# Substitutions in a minibinder against a Listeria DUF3578 domain-containing protein

Target sequence: MEGFILKNVTKEIHKEFKREVLNKEVDFFNGIIKKWGYDSENNGSKQSEFIIPLVKGKTLPYLEVRIYPLVEYVNVVIDYYPDKSTRIIPLQRSNSALAGLKIISEHLVMANKLKDEKKIDNYFKDVNHKVRDDHN

Starting binder sequence: MFSSEKVIKIIRRIKSKLDELKEPYRKAESIEELFKLKKKAEKLFDAAIELIEKAEDIDDKEIQELLKSALREVFKFIMSIYRKMEKLML

A model of the two together, with the target as the first chain:
Amino acid sequence: MEGFILKNVTKEIHKEFKREVLNKEVDFFNGIIKKWGYDSENNGSKQSEFIIPLVKGKTLPYLEVRIYPLVEYVNVVIDYYPDKSTRIIPLQRSNSALAGLKIISEHLVMANKLKDEKKIDNYFKDVNHKVRDDHN
Amino acid sequence: MFSSEKVIKIIRRIKSKLDELKEPYRKAESIEELFKLKKKAEKLFDAAIELIEKAEDIDDKEIQELLKSALREVFKFIMSIYRKMEKLML
Repeated sequence: MEGFILKNVTKEIHKEFKREVLNKEVDFFNGIIKKWGYDSENNGSKQSEFIIPLVKGKTLPYLEVRIYPLVEYVNVVIDYYPDKSTRIIPLQRSNSALAGLKIISEHLVMANKLKDEKKIDNYFKDVNHKVRDDHN
Repeated sequence: MFSSEKVIKIIRRIKSKLDELKEPYRKAESIEELFKLKKKAEKLFDAAIELIEKAEDIDDKEIQELLKSALREVFKFIMSIYRKMEKLML
């Protein structure tokens, strides 16, 4: 049996540390979104999904926001759903809960400023276009 | 490869660097300040992990406990940063 080989012991500590830090980052993200007034659609999962309506009194259009822990960082995914017949329009991805929250906040501020469904649609299609150009 | 003496010296330096973050942590009043401190603390954790990789042949329980203590201290500091960020968002 391998005894107190330092490498083996610290490999488990490193794994535990990474897991706990990432879970806390997900908890932080979820807590802020819930404080903004949006409920999670996941039942106790470490992966969370939030539906954020963009127009007062309507279920569409909306943002879908997801966060899940990967091995070394979290993944925040932001998608725009304009209507029932339209496919998902991908927006930003982020490897930081804080950066992801800032992007989502900026989008919610812009949607609230615009108010109009067509203006909101144009805005997010422009965001998608810019995201695609950065990946060209 | 590092000697036991060098490993202990590096662990003490990591703990000293962590201690230097405590006053900025106490004074921090913004999420951005706290995020910067979190990044610095994460670098200290990575340094401890790198030390372990370079000291892989050391079979000394006292050194292993000293390193585990340093890792736990860094971890607890990062958790306190998250708790303070949560309070600022409330």

All structures and binding outcomes here are computed predictions, not measurements.

## Binder helices 2 and 3 and the C-terminus

Trial 1 makes the substitution I78L in binder helix 3, where Ile78 has no stable target contact. Compared with the parent sequence (the best design so far), I78L is predicted to reduce affinity. The variant cannot be placed reliably on the target, so contacts do not explain the loss.

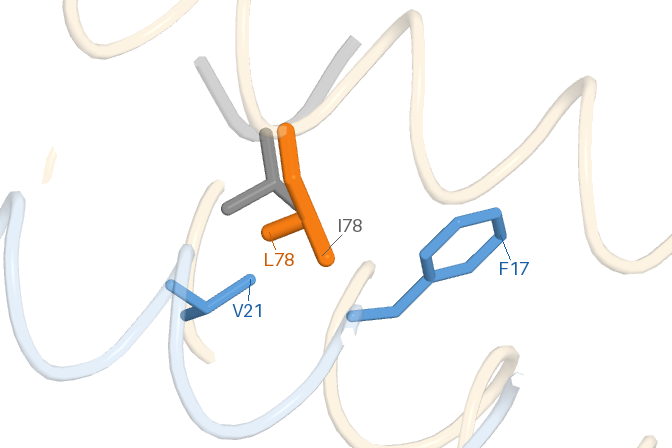
I78L near target Phe17 and Val21, with the old side chain gray, the new one orange and target residues blue. Dashes in these pictures mark polar contacts in a single prediction; the discussion ignores those that don't recur across predictions.

Trial 2 combines F35H in helix 2 with L90Q at the C-terminus. Phe35 rests against target Leu98, and Leu90 grazes target Lys35. If tested, the pair should come out level with the parent sequence. Both contacts persist, and binder Leu71 gains one with target Phe17. Histidine's ring may be an adequate stand-in for phenylalanine's.

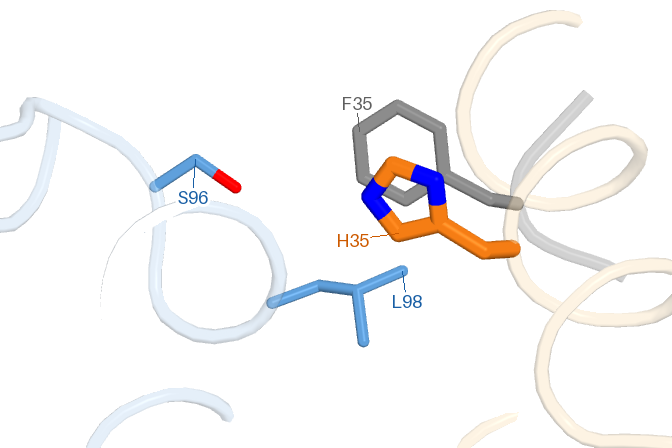
F35H with target Ser96 and Leu98.

Trial 3 pairs L67I with L90Y. Leu67, in helix 3, lightly touches target Leu6 and Thr10, as Leu90 does target Lys35. Relative to the parent sequence, this variant is predicted to bind about the same. Ile67 has no consistent contact and Tyr90 only brushes Lys35, suggesting that both positions are peripheral in this pose.

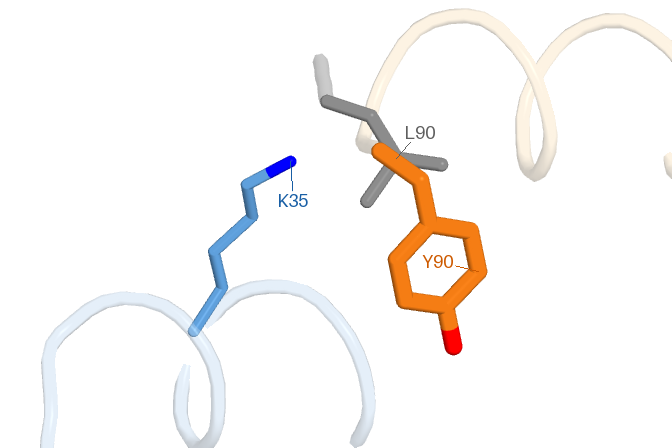
L90Y with target Lys35.

Trial 4 introduces K68F in helix 3, where Lys68 skims target Val9 and Ile13. The expected result is looser binding. No dependable pose emerges; a rigid ring may fit less easily here than flexible lysine.

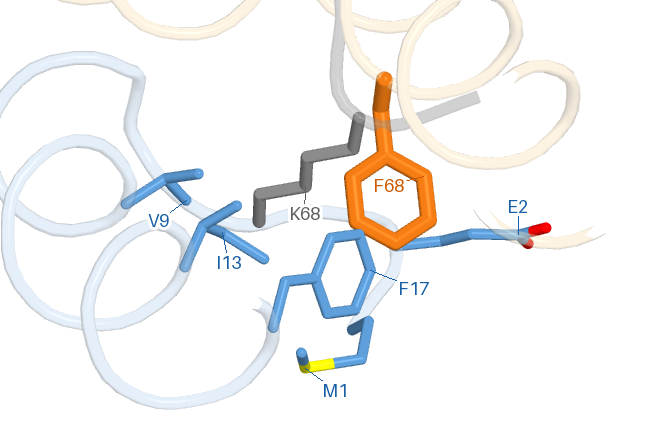
K68F with target residues including Val9, Ile13 and Phe17.

Trial 5 makes I31F in helix 2, where Ile31 just reaches target Leu98. The substitution is predicted to preserve affinity. Phe31 lies against target Phe28, Ile32 and Leu98, so added hydrophobic contact does not necessarily improve a design.

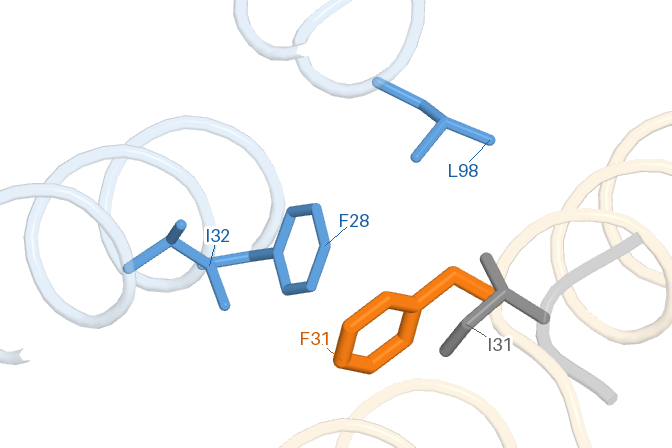
I31F with target Phe28, Ile32 and Leu98.

Trial 6 returns to binder Lys68, beside target Val9 and Ile13, with K68V. This variant should perform on a par with the parent sequence. Val68 grazes target Leu6, Thr10 and Ile13. Binder Leu71 and Arg72 gain packing against target Phe17, but binder Glu42 approaches target Glu25, and these like charges may offset any benefit.

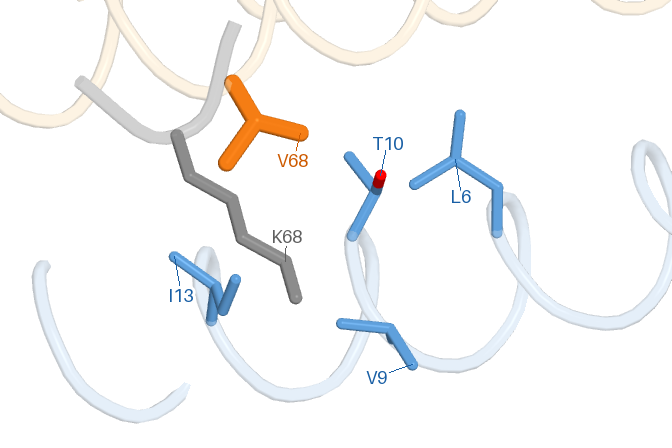
K68V with target Leu6, Val9, Thr10 and Ile13.

Trial 7 combines K68Y and Y82W in helix 3. Lys68 has marginal contact with target Val9 and Ile13, whereas Tyr82 sits against target Lys24, Glu25 and Phe28. Relative to the parent sequence, the pair is predicted to bind worse. Its placement is uncertain. The result echoes K68F, although the bulkier tryptophan could also be responsible.

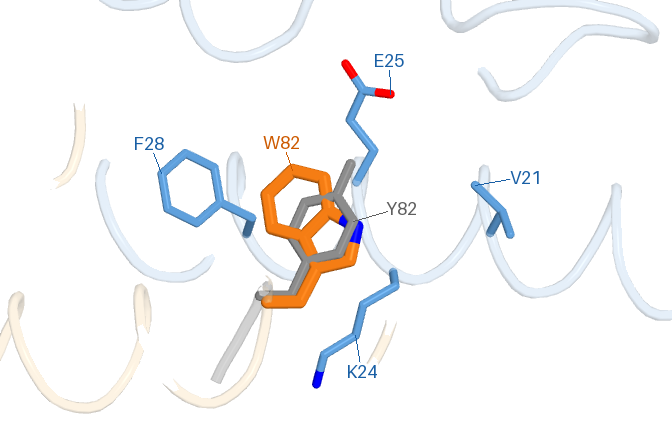
Y82W with target Val21, Lys24, Glu25 and Phe28.

Trial 8, F35K, replaces the binder ring that meets target Leu98. With this change, looser binding is expected. The model settles on no reliable arrangement. Since histidine is tolerated, this nonpolar contact may accept a largely neutral ring more readily than a charged chain.

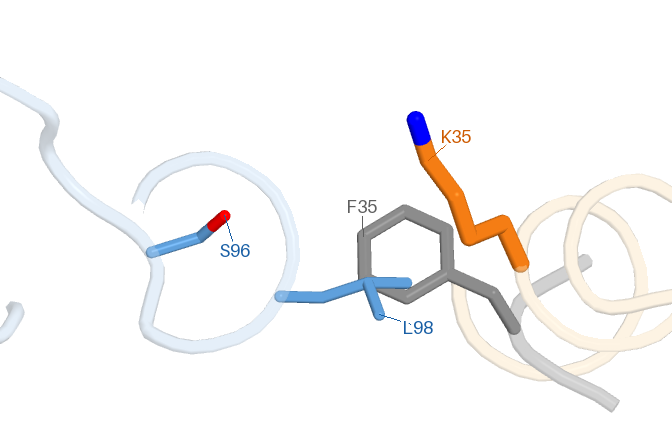
F35K with target Ser96 and Leu98.

Trial 9 makes L71A and M89L in helix 3. Leu71 brushes target Ile13, while Met89 contacts target Phe28 and Ile32 and forms a backbone hydrogen bond to target Lys35. Together the substitutions are predicted to reduce affinity. The new contacts are unresolved, and neither change can be blamed alone.

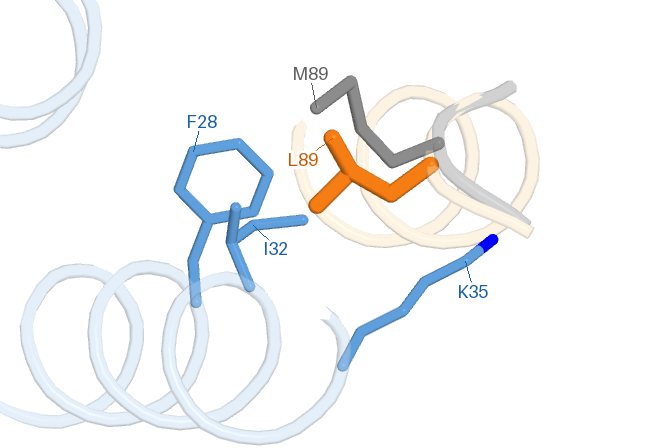
M89L, overlaid on the parent's pose, with target Phe28, Ile32 and Lys35.

Trial 10 introduces D46N in helix 2, where Asp46 lightly touches target Lys18. If tested, it should match the parent sequence. Asn46 keeps that slight contact, and binder Arg72 gains one with target Phe17. The negative charge apparently contributes little in this pose.

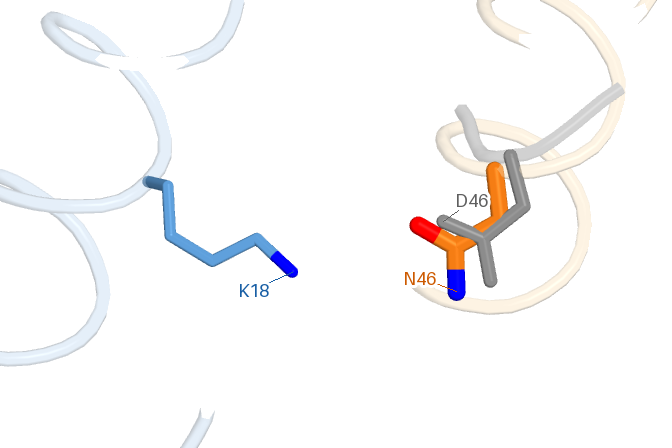
D46N with target Lys18.

Trial 11, L90I, changes the terminal leucine that skims target Lys35. The variant is predicted to bind about as well as the parent sequence. Ile90 has no lasting target contact, consistent with a loosely engaged terminus.

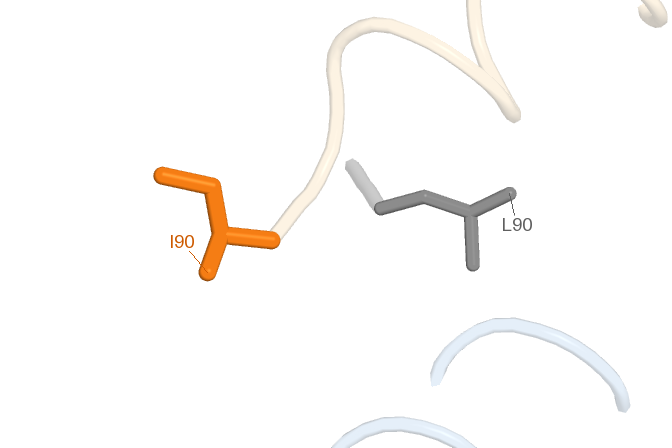
L90I, with the old binder overlaid on the new pose and no target residue near enough to draw.

Trial 12 makes K61F in helix 3, where Lys61 lacks a stable target contact. Binding is expected to hold steady. Phe61 also finds no regular partner, which probably leaves its ring with nothing to contribute.

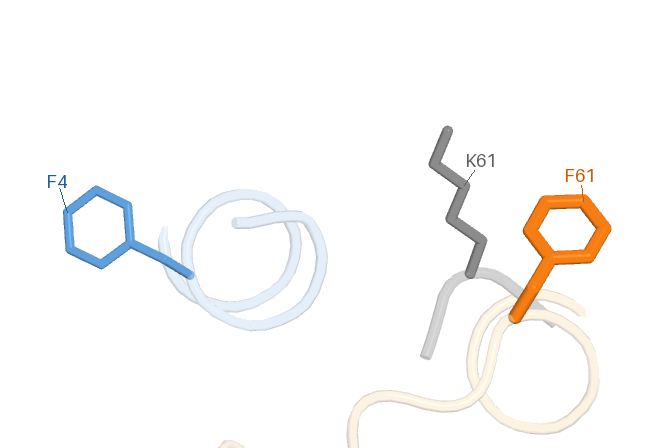
K61F with target Phe4.

## Around target Phe17, Phe28 and Ile32

Trial 13 applies I78V and M89A to the still unchanged starting sequence. Ile78 has no consistent contact, while Met89 engages target Phe28, Ile32 and Lys35. The pair is predicted to enhance affinity and becomes the parent sequence. Val78 now meets target Phe17, Ala89 only grazes Ile32, and binder Phe75 loses contact with target Val21. Smaller side chains may let helix 3 settle differently, but their separate contributions are unknown.

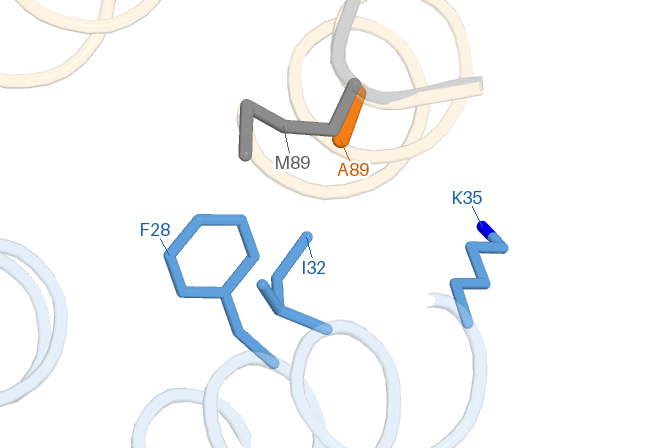
M89A with target Phe28, Ile32 and Lys35.

Trial 14 makes I31V, shortening a side chain that now rests on target Phe28. If tested, it should come out ahead of the parent sequence, and it is carried forward. Val31 contacts target Leu98, binder Glu86 gains a salt bridge to target Lys24, and binder Leu90 settles against target Gly31 and Ile32. Valine may allow a closer approach, whereas phenylalanine brings no gain in the starting background.

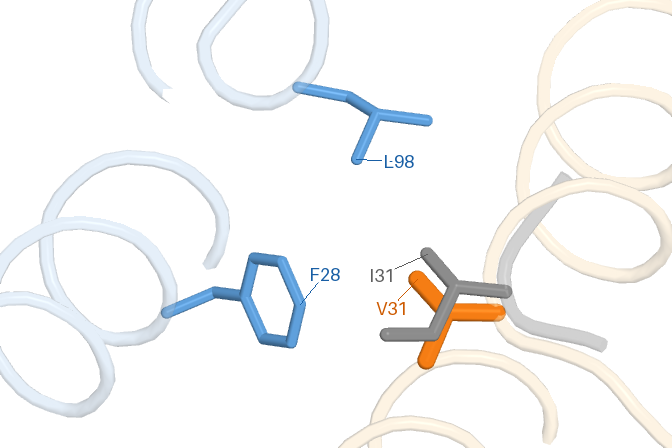
I31V with target Phe28 and Leu98.

Trial 15 introduces L90M. Leu90 now lies against target Gly31, Ile32 and Lys35, with a backbone hydrogen bond to the lysine. Relative to the parent sequence, L90M is expected to bind worse. Met90 retains only the Lys35 interactions. Binder Ala89 gains packing against Ile32, but binder Val7 and Ile58 lose contacts with target Leu6, and binder Asp46 loses a hydrogen bond to target His14. Given the earlier tolerance here, leucine's shape may matter only once the terminus is seated.

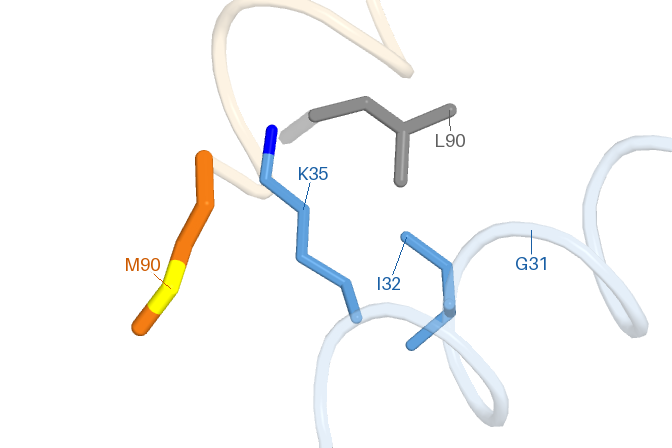
L90M with target Gly31, Ile32 and Lys35.

Trial 16, Y82F, removes the hydroxyl from the ring lying against target Lys24, Glu25 and Phe28. The predicted result is tighter binding, and the substitution is kept. Phe82 contacts target Val21, Lys24 and Glu25, and binder Phe35 also reaches Glu25. Hydrogen bonds from binder Ile58 and Gln64 to the target backbone at Leu6 and Phe4, respectively, are lost. The less polar ring may better suit Val21 and the aliphatic portions of its charged neighbors.

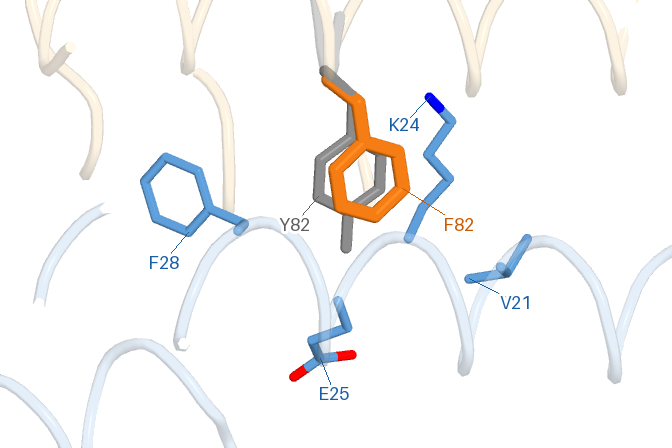
Y82F with target Val21, Lys24, Glu25 and Phe28.

## Near the target's N-terminus

Trial 17 makes D57P in the loop between binder helices 2 and 3, where Asp57 brushes target Ile5 and Lys7. Compared with the parent sequence, it is predicted to preserve affinity. Pro57 meets target Gly3, and binder Phe75 gains contact with target Glu16, but these additions appear to bring no net benefit.

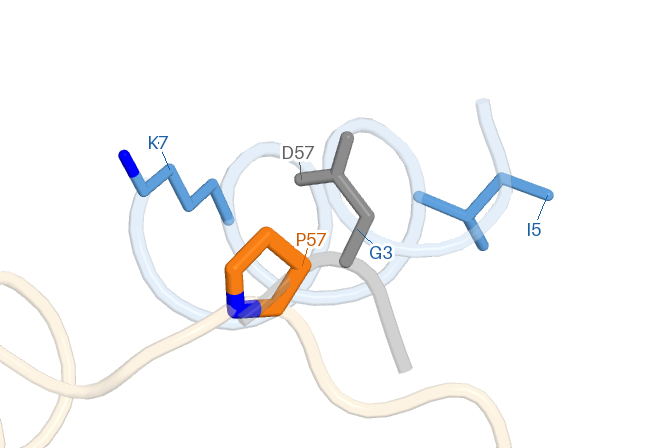
D57P with target Gly3, Ile5 and Lys7.

Trial 18 introduces E53D in helix 2, where Glu53 just reaches target Lys7. It should come out level with the parent sequence. Asp53 keeps the charge and the glancing contact, so side-chain length seems unimportant here.

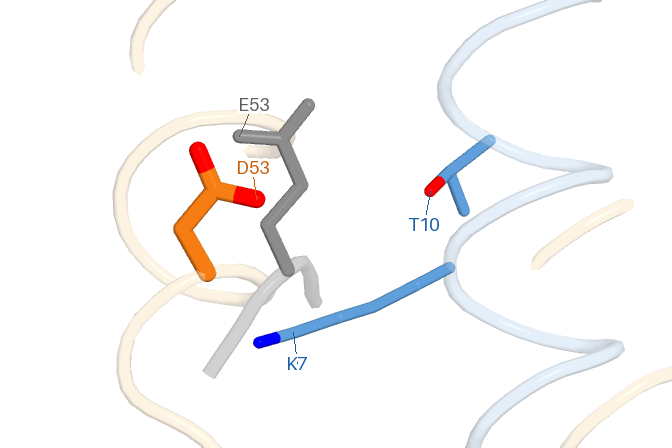
E53D with target Lys7 and Thr10.

## The interface as a whole

The best design carries I31V, I78V, Y82F and M89A. It is predicted to bind far better than the starting sequence, and its interface is modelled with confidence.

Final binder sequence: MFSSEKVIKIIRRIKSKLDELKEPYRKAESVEELFKLKKKAEKLFDAAIELIEKAEDIDDKEIQELLKSALREVFKFVMSIFRKMEKLAL

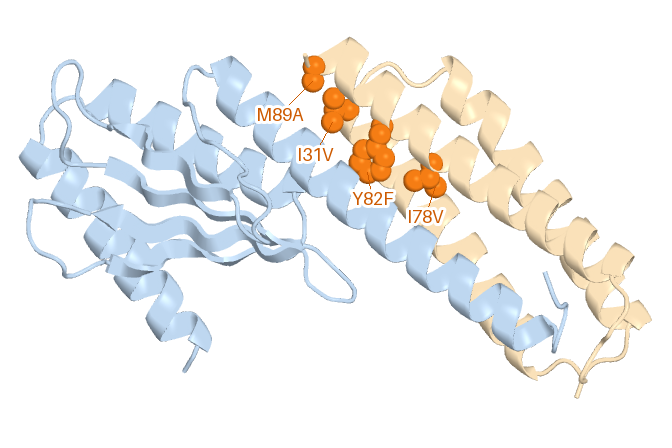
The final complex, with the target pale blue, the binder pale orange and the substituted side chains as orange spheres.

The predictions favor a largely hydrophobic face on binder helices 2 and 3. Binder Ile49, Ile52 and Gln64 together cover target Leu6, Thr10 and His14, while binder Phe45, Phe75 and Val78 surround target Phe17. Binder Met79 and Phe82 lie against target Val21 and Lys24, and binder Val31, Met85 and Ala89 meet target Phe28 in the final model. Salt bridges join binder Lys38 to target Glu25 and binder Asp46 to target Lys18.

On the binder, the preferred side chains are valine at 31, the small valine and alanine pair at 78 and 89, phenylalanine at 82, a ring at 35, and leucine at 90 once the terminus is seated. The predictions disfavor lysine at 35, phenylalanine at 68, leucine at 78 and methionine at a seated position 90, as well as K68Y with Y82W and L71A with M89L. Overall, they favor modest trimming of side chains facing the target surface from Phe17 to Ile32 over added bulk.